# Fitting a nanobody to Arabidopsis FAD synthetase 1

A site that mixes oily and charged groups poses a chemical dilemma: a binder must cover the nonpolar surface while replacing the water it strips from polar atoms. This site on chloroplastic FAD synthetase 1 (RIBF1) of Arabidopsis thaliana combined aromatic side chains, arginine-rich loops and exposed backbone.

Target sequence: AEGLSPVAGGIVALGKFDALHIGHRELAIQAARIGTPYLLSFVGLAEVLGWKPRAPIVAKCDRKRVLSSWASYCGNIAPVEFEIEFASVRHLNPQQFVEKLSRELRVCGVVAGENYRFGYRASGDASELVRLCKDFGISAYIINSVMDKNQVSVNTEEEDSKSKERGQVSSTRVRHALAAGDVRYVTELLGRPHRVISRTRTQDLTSKRGRISLQTSSLLNLPPGNGVYKACSLIVGDKHPISCKVIVDTSNLYIETEEERFHNSDESQEFQLLGIEFG

Starting nanobody: ELQLVESGGGLVQAGGSLTVSCAASGFTFSDYAMGWSRQAPGKERELVAAITSEGSTYYADTVKGRFTISRDNAKNTLYLQMNSLKPEDTAMYYCAAKPSYWGFDLSDDFDYWGQGTQVTVSG

All structures and outcomes came from computer predictions, with nothing measured. Numbering runs sequentially along each chain, without an antibody scheme. A script chose the changes, all in the binder, whose recognition loops are CDR1, CDR2 and CDR3.

## Step 1: E54G and D108E

Changes: E54G and D108E. Predicted effect on the binder's hold: tighter. In CDR2, Glu54 had rested against target Arg121, whereas glycine made a backbone hydrogen bond with it. In CDR3, Glu108 stayed against target Ser170 but lost Ser171. Glycine's flexibility may have helped, though neither change was tested alone. Both were kept.

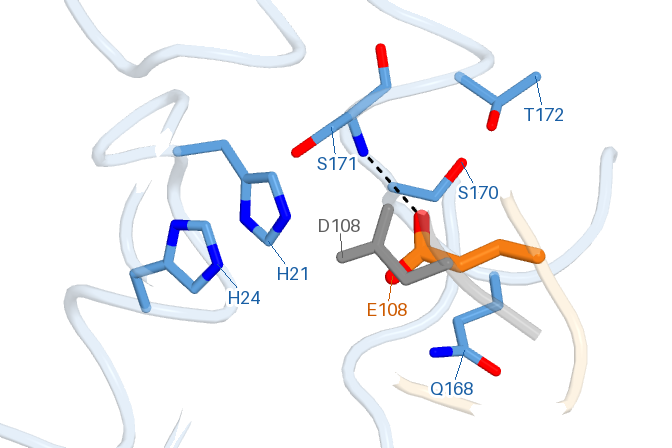
D108E near target Ser170 and Ser171, with the old side chain gray, the new one orange and target residues blue. Each close-up shows one of several predicted models, with close polar atoms joined by dashes; some don't hold up in repeat predictions, and the text doesn't count them.

## Step 2: K98Q and G103W

Carrying K98Q and G103W, the nanobody was predicted to bind more weakly than the best design so far. In CDR3, Gly103 had made backbone hydrogen bonds with target Lys16 and Arg117. Tryptophan retained only the latter, while Gln98 merely grazed target Lys16. A bulky ring may suit this stretch poorly. The pair was dropped.

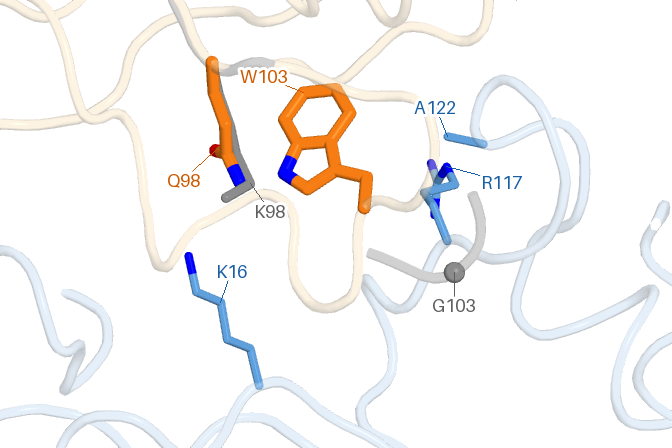
G103W and K98Q near target Lys16 and Arg117, with the old binder laid onto the new pose.

## Step 3: E108D and D111E

On this prediction, E108D with D111E would make binding stronger. The shorter Asp108 hydrogen-bonded to target Ser170, Ser171 and Thr172. Further along CDR3, Glu111 preserved the salt bridge to target Arg54 and also lay against it. Charge was unchanged, so the gain plausibly came from geometry. Both were carried forward.

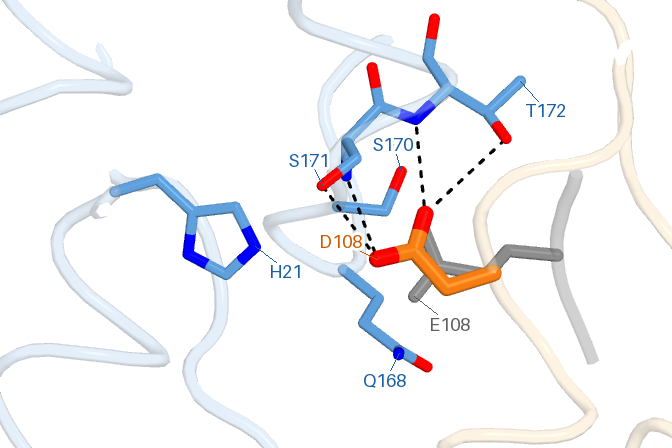
E108D near target Ser170, Ser171 and Thr172.

## Step 4: Y32W, S53Q, F104V and D109N

Changes: Y32W, S53Q, F104V and D109N. Predicted hold: much looser. The binder's Phe104 had touched target Gly15, Lys16, Phe42 and Leu45; of these, the smaller valine reached only Lys16. Neutral Asn109 gave up salt bridges to target Lys16 and Arg54, Gln53 lost a hydrogen bond to target Arg121, and Trp32 stayed against target Trp51. Several losses could have contributed, and the set was discarded.

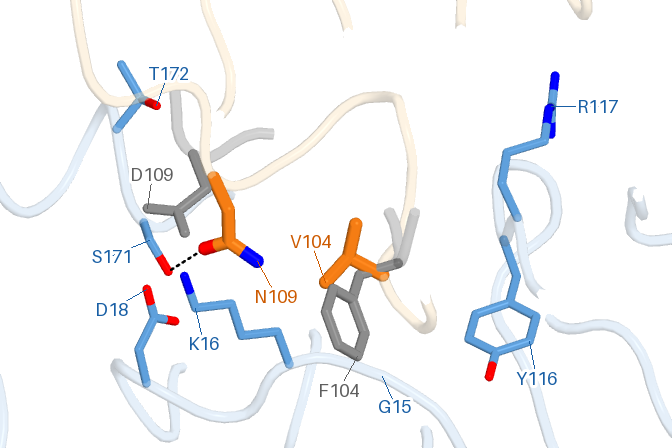
F104V and D109N near target Gly15, Lys16 and Ser171.

## Step 5: G54Y, T57I, Y58W, W102I and D109W

With G54Y, T57I, Y58W, W102I and D109W, the nanobody was expected to bind far more weakly. It could not be placed reliably, leaving only the old contacts as clues. The binder's Trp102 had occupied a pocket lined by target Phe42, Phe86, Val89, Phe97 and Phe118, which isoleucine might underfill. D109W also removed a salt-bridging charge. Nothing was kept.

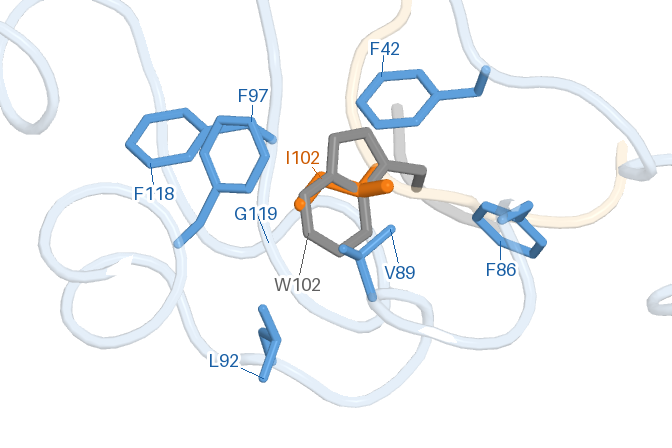
W102I among target Phe42, Phe86, Phe97 and Phe118.

## Step 6: D31Y, A50T and E111D

As modelled, D31Y, A50T and E111D would weaken binding greatly. No trustworthy arrangement of the complex emerged. Beforehand, Asp31 had skimmed target Leu49 and Trp51, Ala50 had lacked a steady partner, and Glu111 had paired with target Arg54. These contacts did not explain so large a loss. The set was rejected.

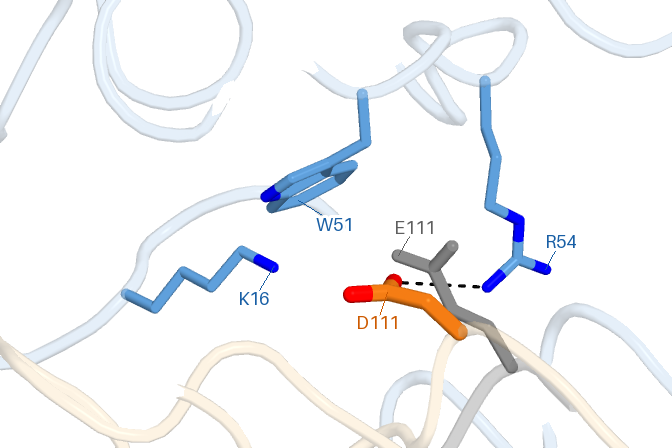
E111D near target Lys16, Trp51 and Arg54.

## Step 7: S30D, D31Y, S100N, D108E and E111D

Changes: S30D, D31Y, S100N, D108E and E111D. Computed hold: tighter. In CDR1, Asp30 formed a salt bridge with target Arg121. Tyr31 lay against target Leu49 and Trp51 and hydrogen-bonded to Arg90, a mixed setting suited to a ring with a polar tip. In CDR3, Asn100 bonded to target Lys16, Glu108 lost its hydrogen bonds, and Asp111 held target Arg54 while adding Thr172.

All were kept. Since D31Y and E111D also appeared in step 6, that loss may have reflected A50T or the particular combination.

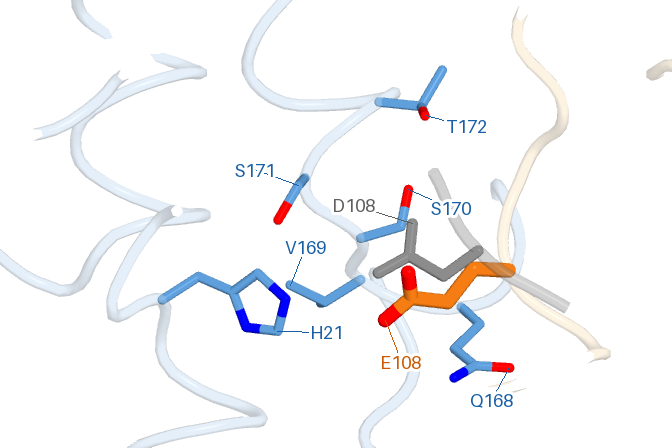
D108E near target Ser170, Ser171 and Thr172.

## Step 8: G35S and N100L

Carrying G35S and N100L, the nanobody was predicted to bind far more weakly than the best design so far. Binder position 35 made no steady target contact before or after. Leu100 lost asparagine's bond to target Lys16 and only brushed Trp51 and Ala122, so its oily bulk perhaps found little to bury against. Both were dropped.

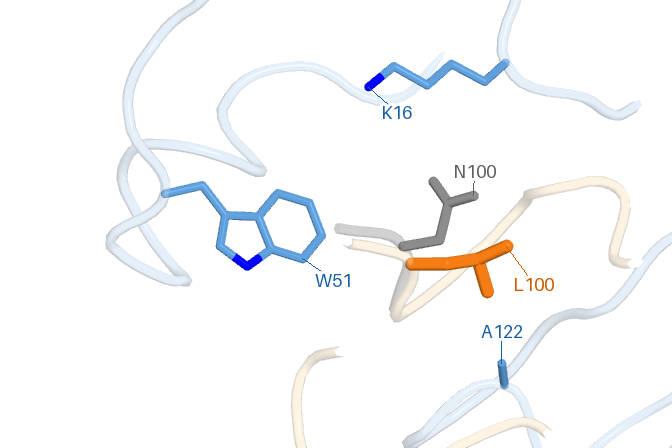
N100L near target Lys16, Trp51 and Ala122.

## Step 9: G35S, N100S and L106V

On this prediction, G35S, N100S and L106V would leave binding about the same. Ser100 also lacked the bond to target Lys16, suggesting that it was dispensable. Val106 preserved leucine's backbone bond to target Asn115 and its contact with Arg117. The changes were not adopted.

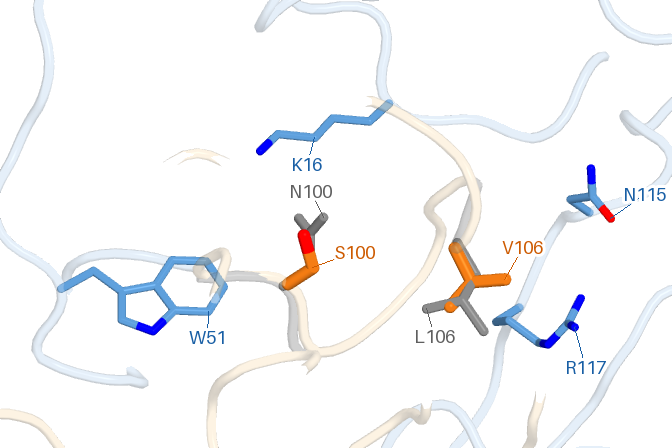
L106V and N100S near target Lys16, Trp51, Asn115 and Arg117.

## Step 10: G35S, S56T and N100S

Changes: G35S, S56T and N100S. Modelled hold: much looser. In CDR2, Ser56 had hydrogen-bonded to target Arg117, which threonine scarcely reached. The binder shifted, bringing Ser100 against target Arg121 and costing Thr52 its contact with target Arg117 and its bond to Ala122. Threonine's extra methyl group may have disturbed a close fit. The set was discarded.

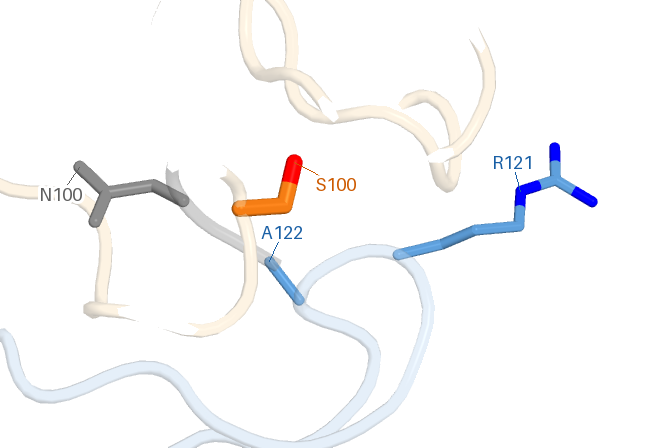
N100S near target Arg121 and Ala122, with the old binder laid onto the new pose.

## Step 11: G35S, G54S and N100S

With G35S, G54S and N100S, predicted binding roughly matched the best design so far. Ser54 retained glycine's backbone bond to target Arg121, added bonds to the backbone of Arg121 and Ala122, and touched Ser123. New hydrogen bonds may only repay the cost of displacing water. Nothing was carried forward.

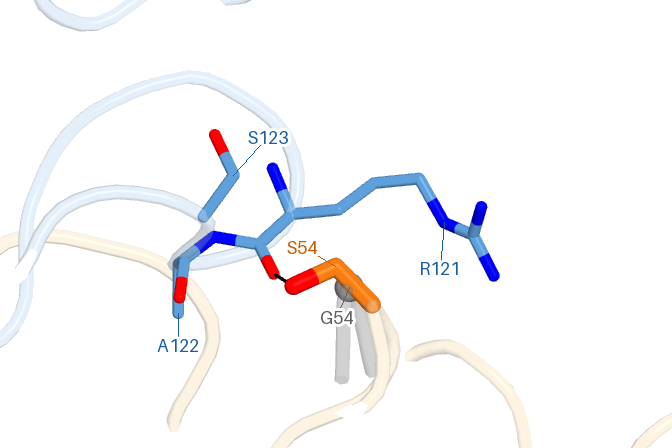
G54S near target Arg121, Ala122 and Ser123.

## Step 12: G35S and N100S

As computed, G35S and N100S alone would make binding slightly stronger, and both were kept. The contacts did not explain the gain: Ser35 had no steady partner, and Ser100 traded the bond to target Lys16 for a glancing contact with Trp51.

This design also served as a control. It tied the large losses in steps 8 and 10 to Leu100 and Thr56, and suggested that L106V and G54S added nothing.

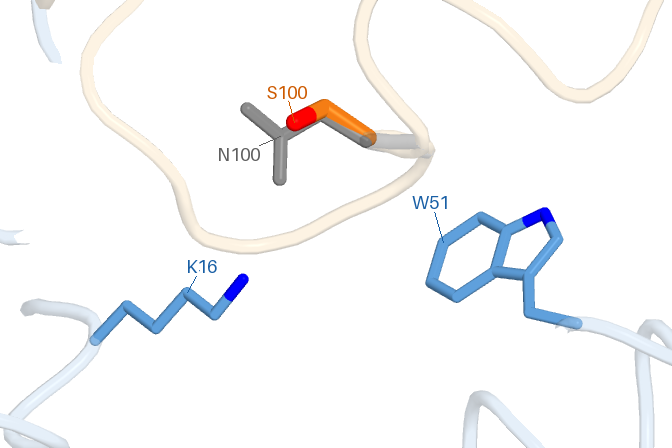
N100S near target Lys16 and Trp51.

## Step 13: Y101T, W102Q and F104T

Changes: Y101T, W102Q and F104T. Predicted hold: much looser. Thr101 lost tyrosine's contacts with target Leu49, Trp51 and Arg121. Gln102 remained in the pocket but no longer reached target Phe86, Val89 or Leu92, while Thr104 kept only its backbone bond to target Arg117. The binder also shifted. Smaller polar groups probably could not replace the rings against this oily surface, and the set was rejected.

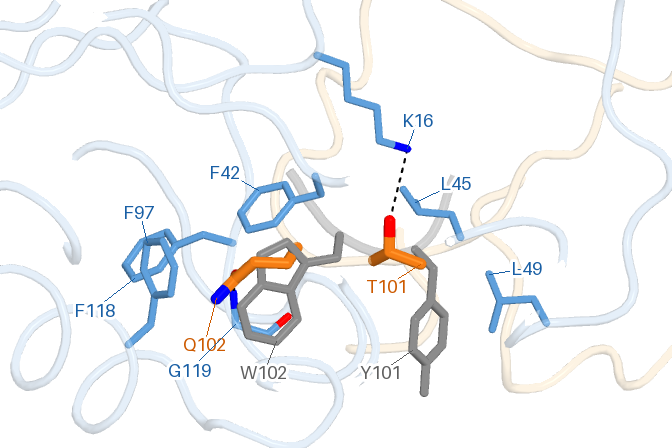
W102Q and Y101T near target Phe42, Leu49, Phe97 and Phe118.

## Step 14: S35G and S53T

Carrying S35G and S53T, the nanobody was expected to bind about as well as the best design so far. Thr53 exchanged serine's side-chain hydrogen bond to target Arg121 for close contact, keeping its backbone bond. Gly35 had no steady partner. The binder's Asp30 lost its salt bridge at no evident net cost. Neither change was kept.

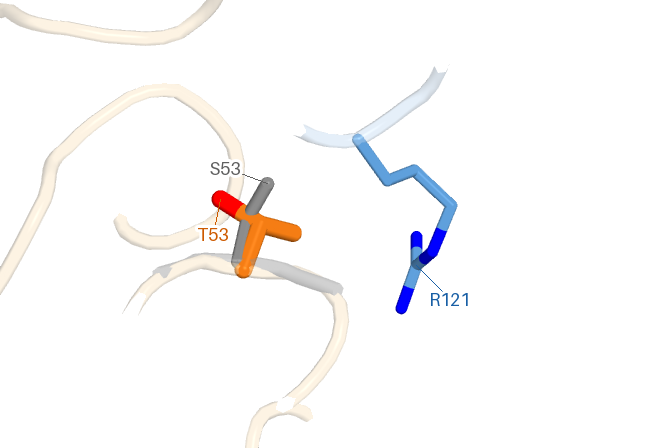
S53T beside target Arg121.

## Step 15: S100D and S107T

On this prediction, S100D with S107T would make binding far weaker. Thr107 still touched target Asn115 but lost serine's hydrogen bonds to it and Gln168. Asp100 brought a charge without gaining a salt bridge. The binder moved, and its Tyr31 left target Leu49 and Trp51. Either change could have been responsible, and both were dropped.

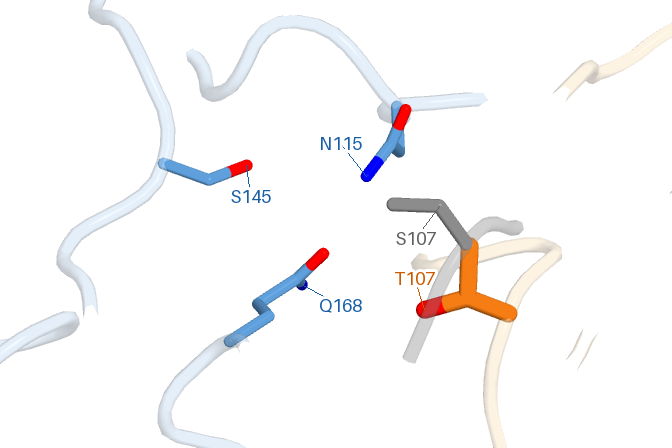
S107T near target Asn115, Ser145 and Gln168.

## The final design

The overall best came from step 12 and differed from the start by S30D, D31Y, G35S, E54G and D108E. Its interface was modelled with confidence, and its predicted binding was far stronger than the starting nanobody's.

Final sequence: ELQLVESGGGLVQAGGSLTVSCAASGFTFDYYAMSWSRQAPGKERELVAAITSGGSTYYADTVKGRFTISRDNAKNTLYLQMNSLKPEDTAMYYCAAKPSYWGFDLSEDFDYWGQGTQVTVSG

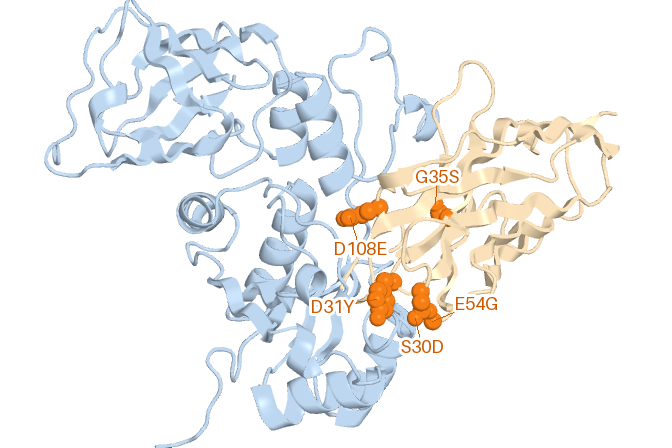
The final complex, with the target pale blue, the binder pale orange and side chains that differ from the start as orange spheres.

## What this target wants

The predictions favored an aromatic core in CDR3: Trp102 in the target's phenylalanine-rich pocket, flanked by Tyr101 and Phe104, with CDR1's Tyr31 covering target Leu49 and Trp51. Around it, they favored small binder residues: glycine at 103, glycine or serine at 54, serine at 100, and hydrogen-bonding serines at 56 and 107. Acids at binder positions 109 and 111 met the target's basic residues, while either acid served at 108.

The clearest things to avoid were threonine at 56 and leucine at 100. Grouped changes also argued against stripping the CDR3 rings, enlarging Gly103, neutralizing Asp109, or combining Asp100 with Thr107.